# Replacements in a minibinder against a NifU family protein

The target was the bacterial SUF system NifU family Fe-S cluster assembly protein.

Target sequence: MDRHPDPDRAGGVPGAASPETPPLSSLFQQLVLEHYKKPRNRGELPGADVDVRMNNPSCGDTVRLQLRFDSDRIAEARFLGDGCSISQASVSMMTQVLEGKTVAEARGLIERMKAMMRGDADAARDKALGDLRALAGVHRFPVRVRCALLGWNALEEALRQAFG

Starting binder: SDEEEMIRLLGLFYDMLDAYREYRKQGLTDRVLRMLNDIYEGMVRLRDETESEYLREEAIEHIRMLMDLRAEMEEEAAAQ

Co-folded model of the target and the binder:
């Protein structure tokens, strides 16, 4: 590994704290591939408290997100839809990280995910995002940013419907 | 730069995954395998030419991942 400032970290400015560039590790691509091939929590949720549908107007991708709450916590999340590899992997990872989270925590995760999609390096390293950090590189592809956020927009709407 | 080339190849990887999904419905064809091979060749070039040890190591690991994915795609195609 290069011992001088990593070009990703430096952006051409050595020695200063700077935002990390998106992760280039093959481990992140393998995580995206795994969630795309074997999505978690895909299916219907009988007795859901909210049921939200969203589409990406740019490509016609769709997501349907169903949530069940236990008080102010997300007890269960399921999704369906037809979409690109990034949107499906993003929603799959989202449903896992939401497990057991409060509404406030889920809203915080929405903001961290949006920040990561804008290129915020702190968000890209935030352990609260878990496997979603594998999507940090997507900000370099503006069309894919909308794909990555589709499920998150559905989550934001679902929380608005249930809790305002 | 070599970092920009790696990022470009990763974008093509996402495009290839989308093409693979569409073409699985219609019978996987040579187009998807050509996209995979183009990405593979780009990673090989990066491995051989980059001065960055970090990027060289990541290119090597991506090459391994692409070879595994290719084998999987070929097995699926043969089973159809």
């Amino acid at each position: 590994m290069d011992r001088h400032p990593d070009p990703d970290r430096a952006g051409g400015v050595p020695g200063a704290a700077s935002p990390e560039t998106p992760p280039l590790s093959s481990l992140f691509q393998q995580l995206v591939l795994e969630h795309y091939k074997k999505p978690r929590n895909r299916g219907e949720l009988p007795g859901a408290d909210v049921d939200v549908r969203m589409n990406n107007p740019s490509c016609g991708d769709t997501v349907r997100l169903q949530l069940r709450f236990d008080s102010d916590r997300i007890a269960e999340a399921r999704f369906l839809g037809d979409g690109c590899s990034i949107s499906q992997a993003s929603v799959s990872m989202m449903t896992q990280v939401l497990e057991g989270k409060t509404v406030a925590e889920a809203r915080g995760l929405i903001e961290r995910m949006k920040a990561m999609m804008r290129g915020d390096a702190d968000a890209a390293r935030d352990k609260a995002l878990g496997d979603l950090r594998a999507l940090a590189g997507v900000h370099r592809f503006p069309v894919r940013v909308r794909c990555a956020l589709l499920g998150w927009n559905a989550l934001e709407e679902a929380l608005r419907q249930a809790f305002g | 730069s070599d970092e920009e080339e790696m990022i470009r190849l990763l974008g093509l990887f996402y495009d290839m995954l989308d093409a693979y999904r569409e073409y699985r419905k219609q019978g996987l064809t040579d187009r998807v395998l050509r996209m995979l091979n183009d990405i593979y060749e780009g990673m090989v070039r990066l491995r051989d030419e980059t001065e960055s040890e970090y990027l060289r190591e990541e290119a090597i690991e991506h090459i391994r991942m692409l070879m595994d994915l290719r084998a999987e795609m070929e097995e699926e195609a043969a089973a159809q």

Every structure and binding outcome here came from computation rather than experiment.

## E3Q and R21E

With E3Q and R21E, predicted affinity went down from the starting parent. Binder R21 had formed a salt bridge with target D82 and a hydrogen bond to the G83 backbone. Glutamate lost both, though it bonded to target Y36, and its charge probably sat poorly near D82. Binder position 3 only grazed the target in either form.

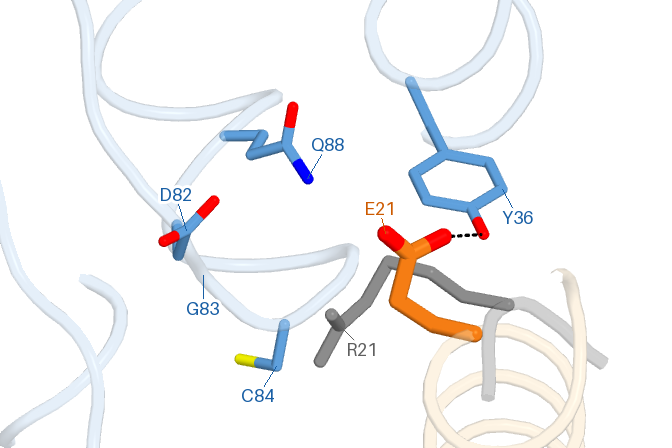
R21E near target Y36, D82 and G83, with the old side chain gray, the new orange and target residues blue. Dashes in these pictures mark polar contacts in a single prediction; a bond that most other predictions lack is treated as absent in the text.

## I7K and E58H

With I7K and E58H, the modelled interaction suffered badly. Binder I7 had rested against target R140 and F141; lysine retained only R140, a like charge. Histidine at binder position 58 added contact with target L24 but lost a hydrogen bond to the S26 backbone. Either loss could have mattered.

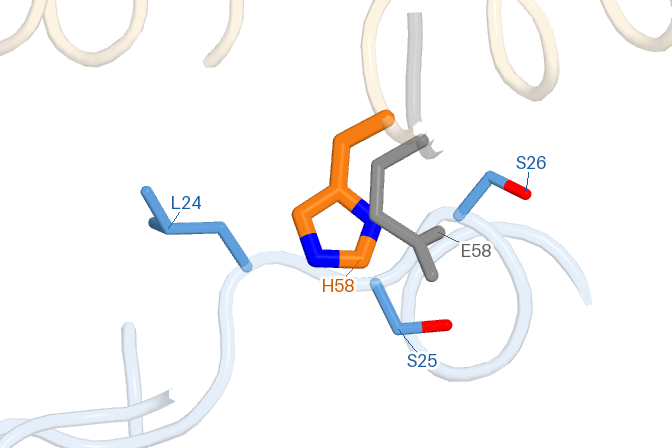
E58H beside target L24, S25 and S26.

## D15N and D18V

Introduced into the binder, D15N and D18V severely compromised predicted affinity, leaving no reliable pose. Both aspartates had paired with target R144, and D18 had also hydrogen-bonded to the side chain and backbone of target S85. Removing both charges probably dismantled this polar anchor.

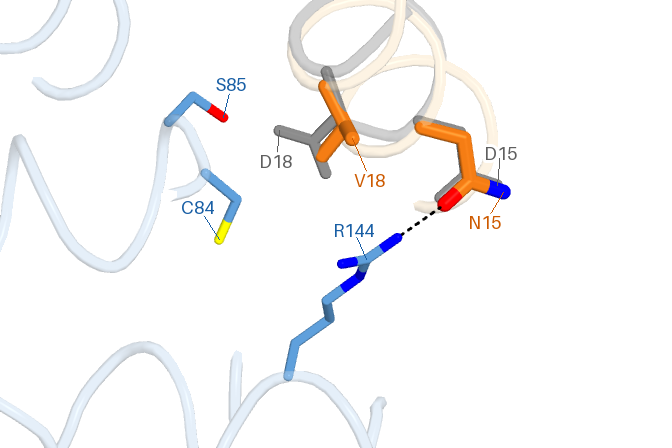
D15N and D18V with target C84, S85 and R144.

## Y20H and L28K

Y20H with L28K was predicted to enhance affinity, and this candidate became the parent. Binder Y20 had made no lasting contact, whereas histidine hydrogen-bonded to target Y36. Binder loop position 28 stayed clear of the target. The new bond offered one explanation, but the pairing left the credit uncertain.

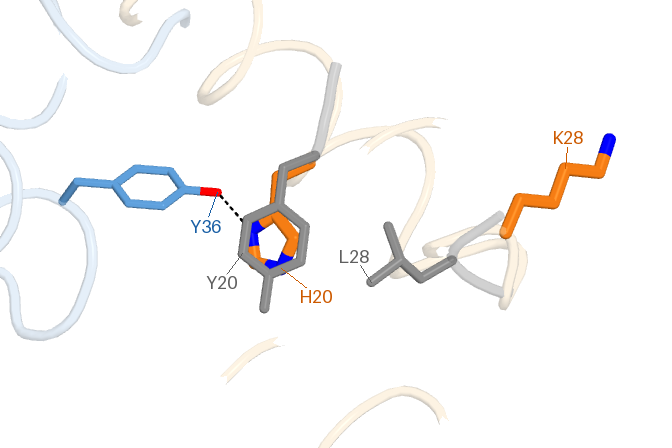
Y20H and L28K with target Y36.

## E3H and D15Q

E3H and D15Q lowered computed affinity. Binder position 3 touched target L24 before and after, but Q15 only brushed target R144, where aspartate had formed a salt bridge. A neutral amide seemed a poor substitute for that charge.

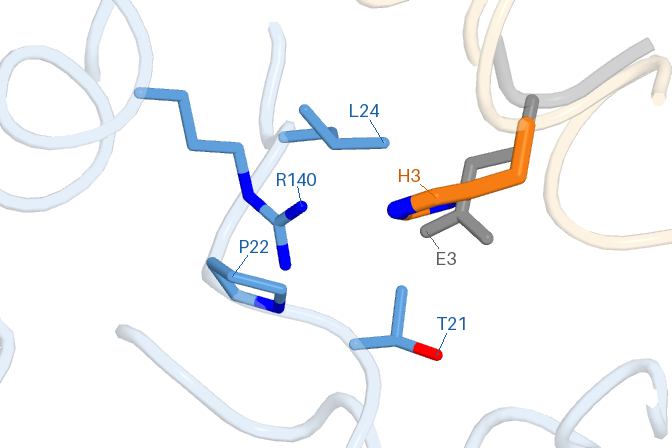
E3H near target T21, P22 and L24.

## S1D and H20Y

With S1D and H20Y, the predicted interaction was essentially unaffected, and the parent stayed. Binder position 1 made no steady contact, while the restored tyrosine lost the hydrogen bond to target Y36. This cast doubt on that bond as the source of the earlier gain.

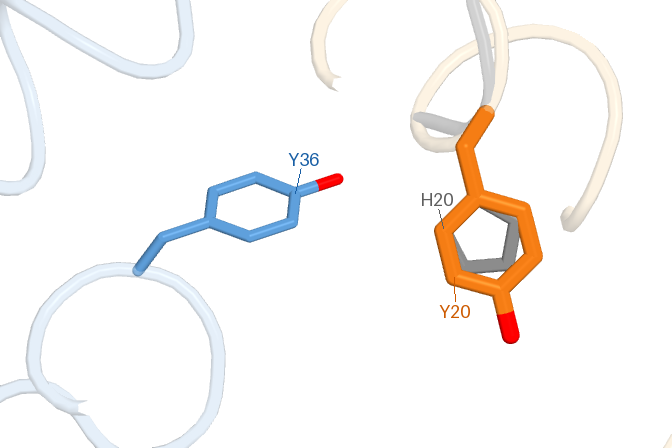
H20Y beside target Y36, with the old binder laid onto the new pose.

## F13Y and Y14Q

Introducing F13Y and Y14Q greatly weakened expected affinity, and the binder could not be placed confidently. Binder F13 had touched target L33, while Y14 had lain against target I86 and F141 and hydrogen-bonded to Q29. Glutamine probably could not replace the ring's packing, although the added hydroxyl at position 13 may also have hurt.

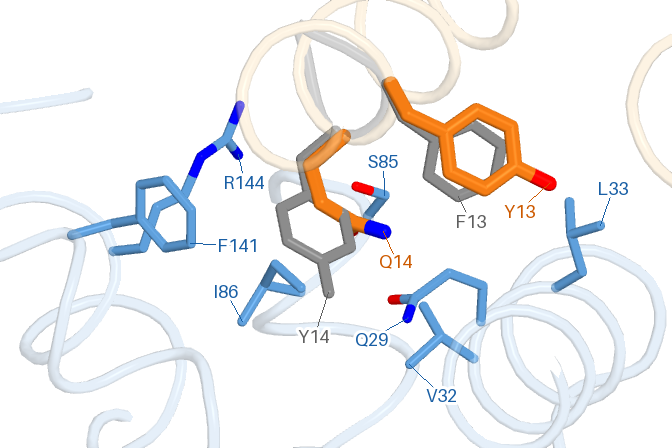
F13Y and Y14Q laid onto the parent's pose, near target Q29, L33, I86 and F141.

## Y14R and H20Y

Y14R with H20Y was a strongly affinity-reducing change in the prediction, again without a dependable pose. Since H20Y had been tolerated earlier, suspicion fell on arginine, which brought a flexible, charged side chain to the site facing hydrophobic target I86 and F141.

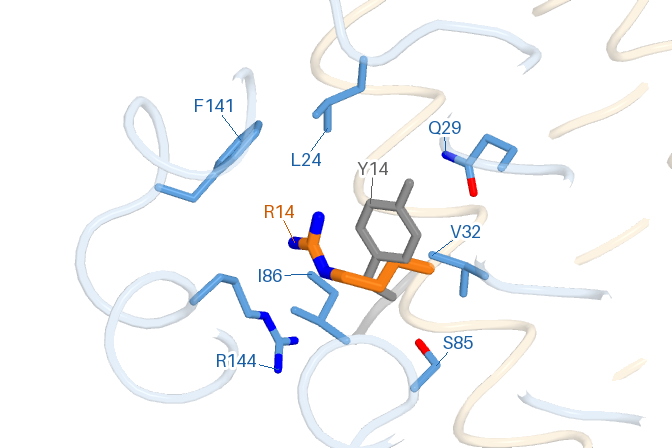
Y14R with target Q29, I86, F141 and R144.

## I7Q, L10E and Y54A

With I7Q, L10E and Y54A, predicted affinity fell and the pose shifted. Binder positions 7 and 10 both lost target L24, and position 7 also lost target F141. Alanine removed only glancing contacts. Binder E10 gained hydrogen bonds to target S25 and Q29, which apparently did not repay the lost hydrophobic packing.

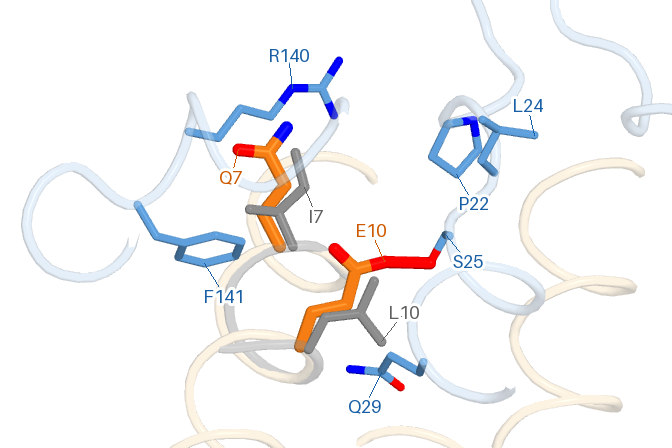
I7Q and L10E near target L24, S25, Q29 and F141.

## H20Y, G42Q and M65L

With H20Y, G42Q and M65L, the computed interaction suffered. Binder M65 had spanned target Q29, Q30 and L33, but the shorter, branched leucine missed L33. Binder Y20 touched target Y36 without bonding, and position 42 stayed off the interface. Lost reach was a plausible cause, though not an isolated one.

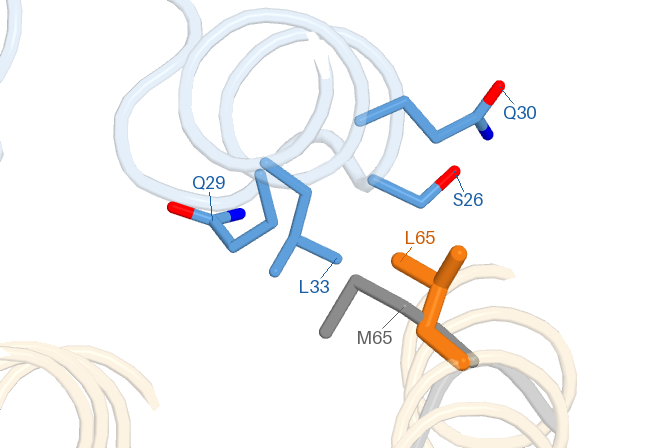
M65L beside target Q29, Q30 and L33.

## L10I and L69F

Placed in the binder, L10I and L69F improved predicted affinity, and both were carried forward. Isoleucine kept leucine's contacts with target L24 and Q29 and added F141, suggesting a better fit to this hydrophobic patch. Binder position 69 still touched target L33, and binder H62 gained a hydrogen bond to target Q29. Either replacement could have contributed.

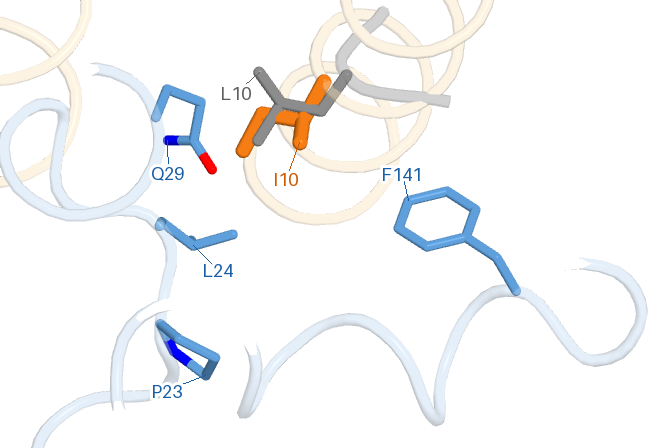
L10I among target L24, Q29 and F141.

## L17E and R21K

L17E with R21K was predicted to reduce affinity. Binder E17 gained a salt bridge with target K37 but lost leucine's contacts with Y36 and S85. Binder K21 preserved arginine's bonds to target D82 and G83, yet also let go of Y36. Covering that aromatic ring appeared more valuable than an extra charge pair.

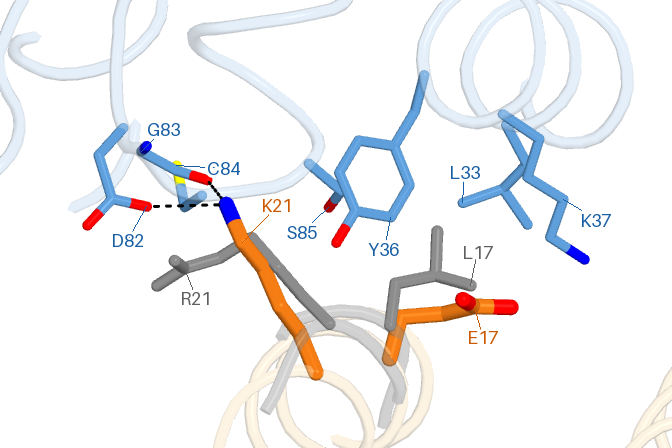
L17E and R21K near target Y36, K37, D82 and S85.

## R21M, H62M and D68E

With R21M, H62M and D68E, modelled affinity went up, giving a new parent. Binder M21 surrendered the salt bridge to target D82 but packed against Y36, C84 and S85. Binder M62 kept contact with target S26 and Q29 without histidine's hydrogen bond, and position 68 remained unengaged. The bridge was thus dispensable in this combination, perhaps because nonpolar packing compensated.

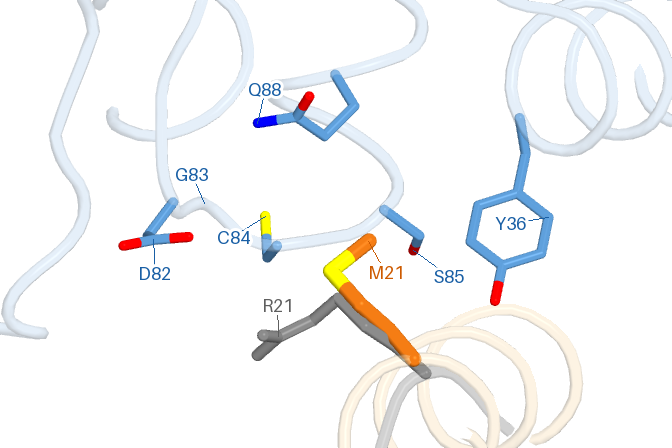
R21M with target Y36, D82, C84 and S85.

## L17K, D18E and M21Q

With L17K, D18E and M21Q, the predicted interaction suffered heavily, and no trustworthy pose emerged. Binder L17 and M21 had both covered target Y36 and S85, and their replacements were more polar. D18E kept its charge, but the extra length may have disrupted bonding to target S85 and R144. These effects could not be separated.

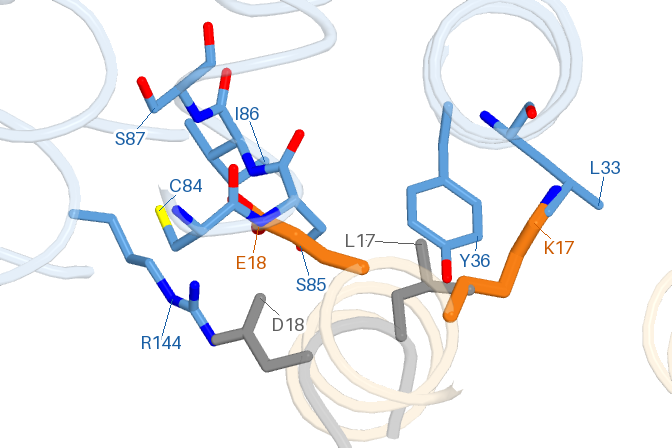
L17K and D18E laid onto the parent's pose, near target Y36, S85 and R144.

## M6W and E61L

Introduced together, M6W and E61L improved expected affinity, and this candidate became the parent. Binder M6 had no longer held a steady contact, whereas tryptophan, whose ring carries an NH donor, hydrogen-bonded to the target L24 backbone. Binder L61 settled against target S26, which glutamate had only skimmed. Either new contact might have helped.

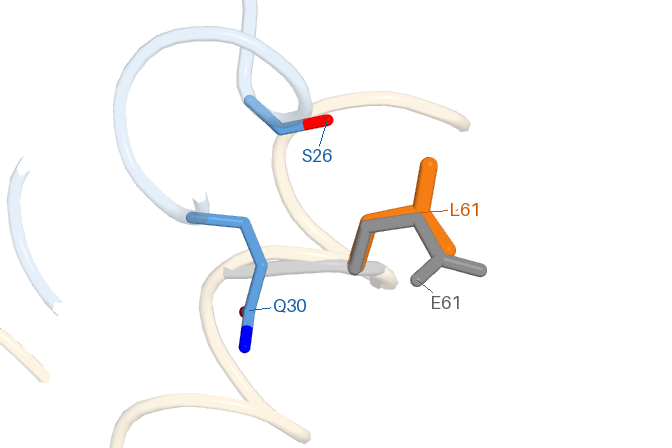
E61L beside target S26 and Q30.

## Y14I and E53V

Y14I with E53V sharply reduced computed affinity. Binder I14 still touched target I86 and F141 but lost tyrosine's hydrogen bonds with Q29, S85 and R144. Binder position 53 made no lasting contact in either form. Hydrophobicity alone therefore seemed insufficient at position 14.

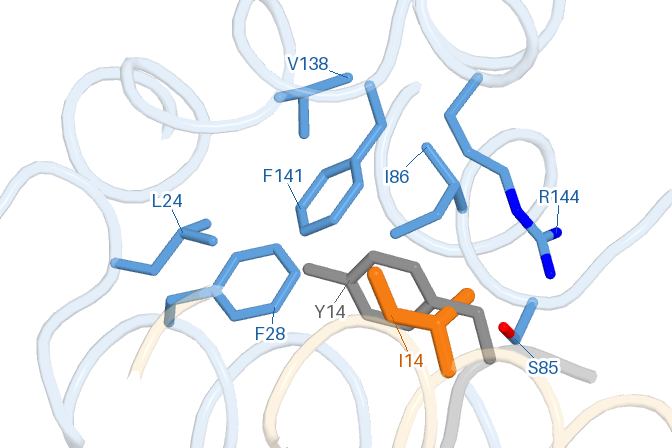
Y14I among target F28, I86, F141 and R144.

## The final design and the target's preferences

The best design was the M6W and E61L candidate, which also inherited L10I, Y20H, R21M, L28K, H62M, D68E and L69F. It was predicted to bind far better than the start, through a confidently modelled interface.

Final binder: SDEEEWIRLIGLFYDMLDAHMEYRKQGKTDRVLRMLNDIYEGMVRLRDETESEYLREEAILMIRMLMEFRAEMEEEAAAQ

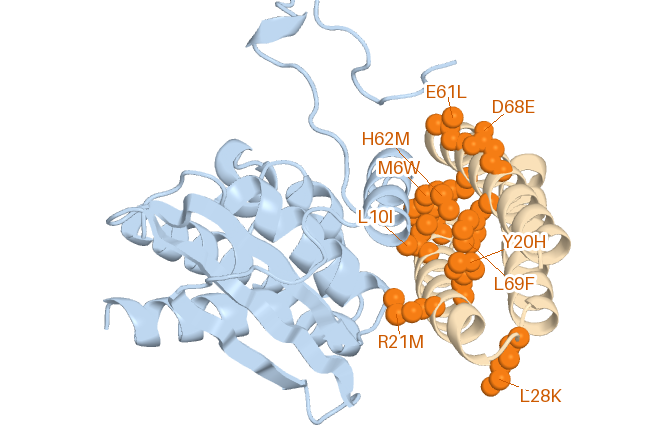
The final complex, with the target pale blue, the binder pale orange and side chains differing from the start as orange spheres.

The predictions favored a first binder helix that combined hydrophobic packing with a polar anchor. Isoleucines at binder positions 7 and 10 suited the patch around target L24 and F141. Tyrosine at binder position 14 supplied both a ring and hydrogen bonding, and aspartates at 15 and 18 paired with target R144, with D18 also holding target S85. Binder L17 and M21 provided nonpolar cover for target Y36.

On the binder's third helix, the favored combinations placed leucine at 61 and methionines at 62 and 65 along target S26 to L33, while binder F69 and E72 met target K37. Binder W6 and H20 added hydrogen bonds of uncertain individual value.

The predictions disfavored candidates that replaced binder Y14, neutralized D15 or D18, shortened M65, put glutamate at 21, or brought polar or charged side chains to 7, 10 or 17. Because replacements always came in groups, each preference remained an inference.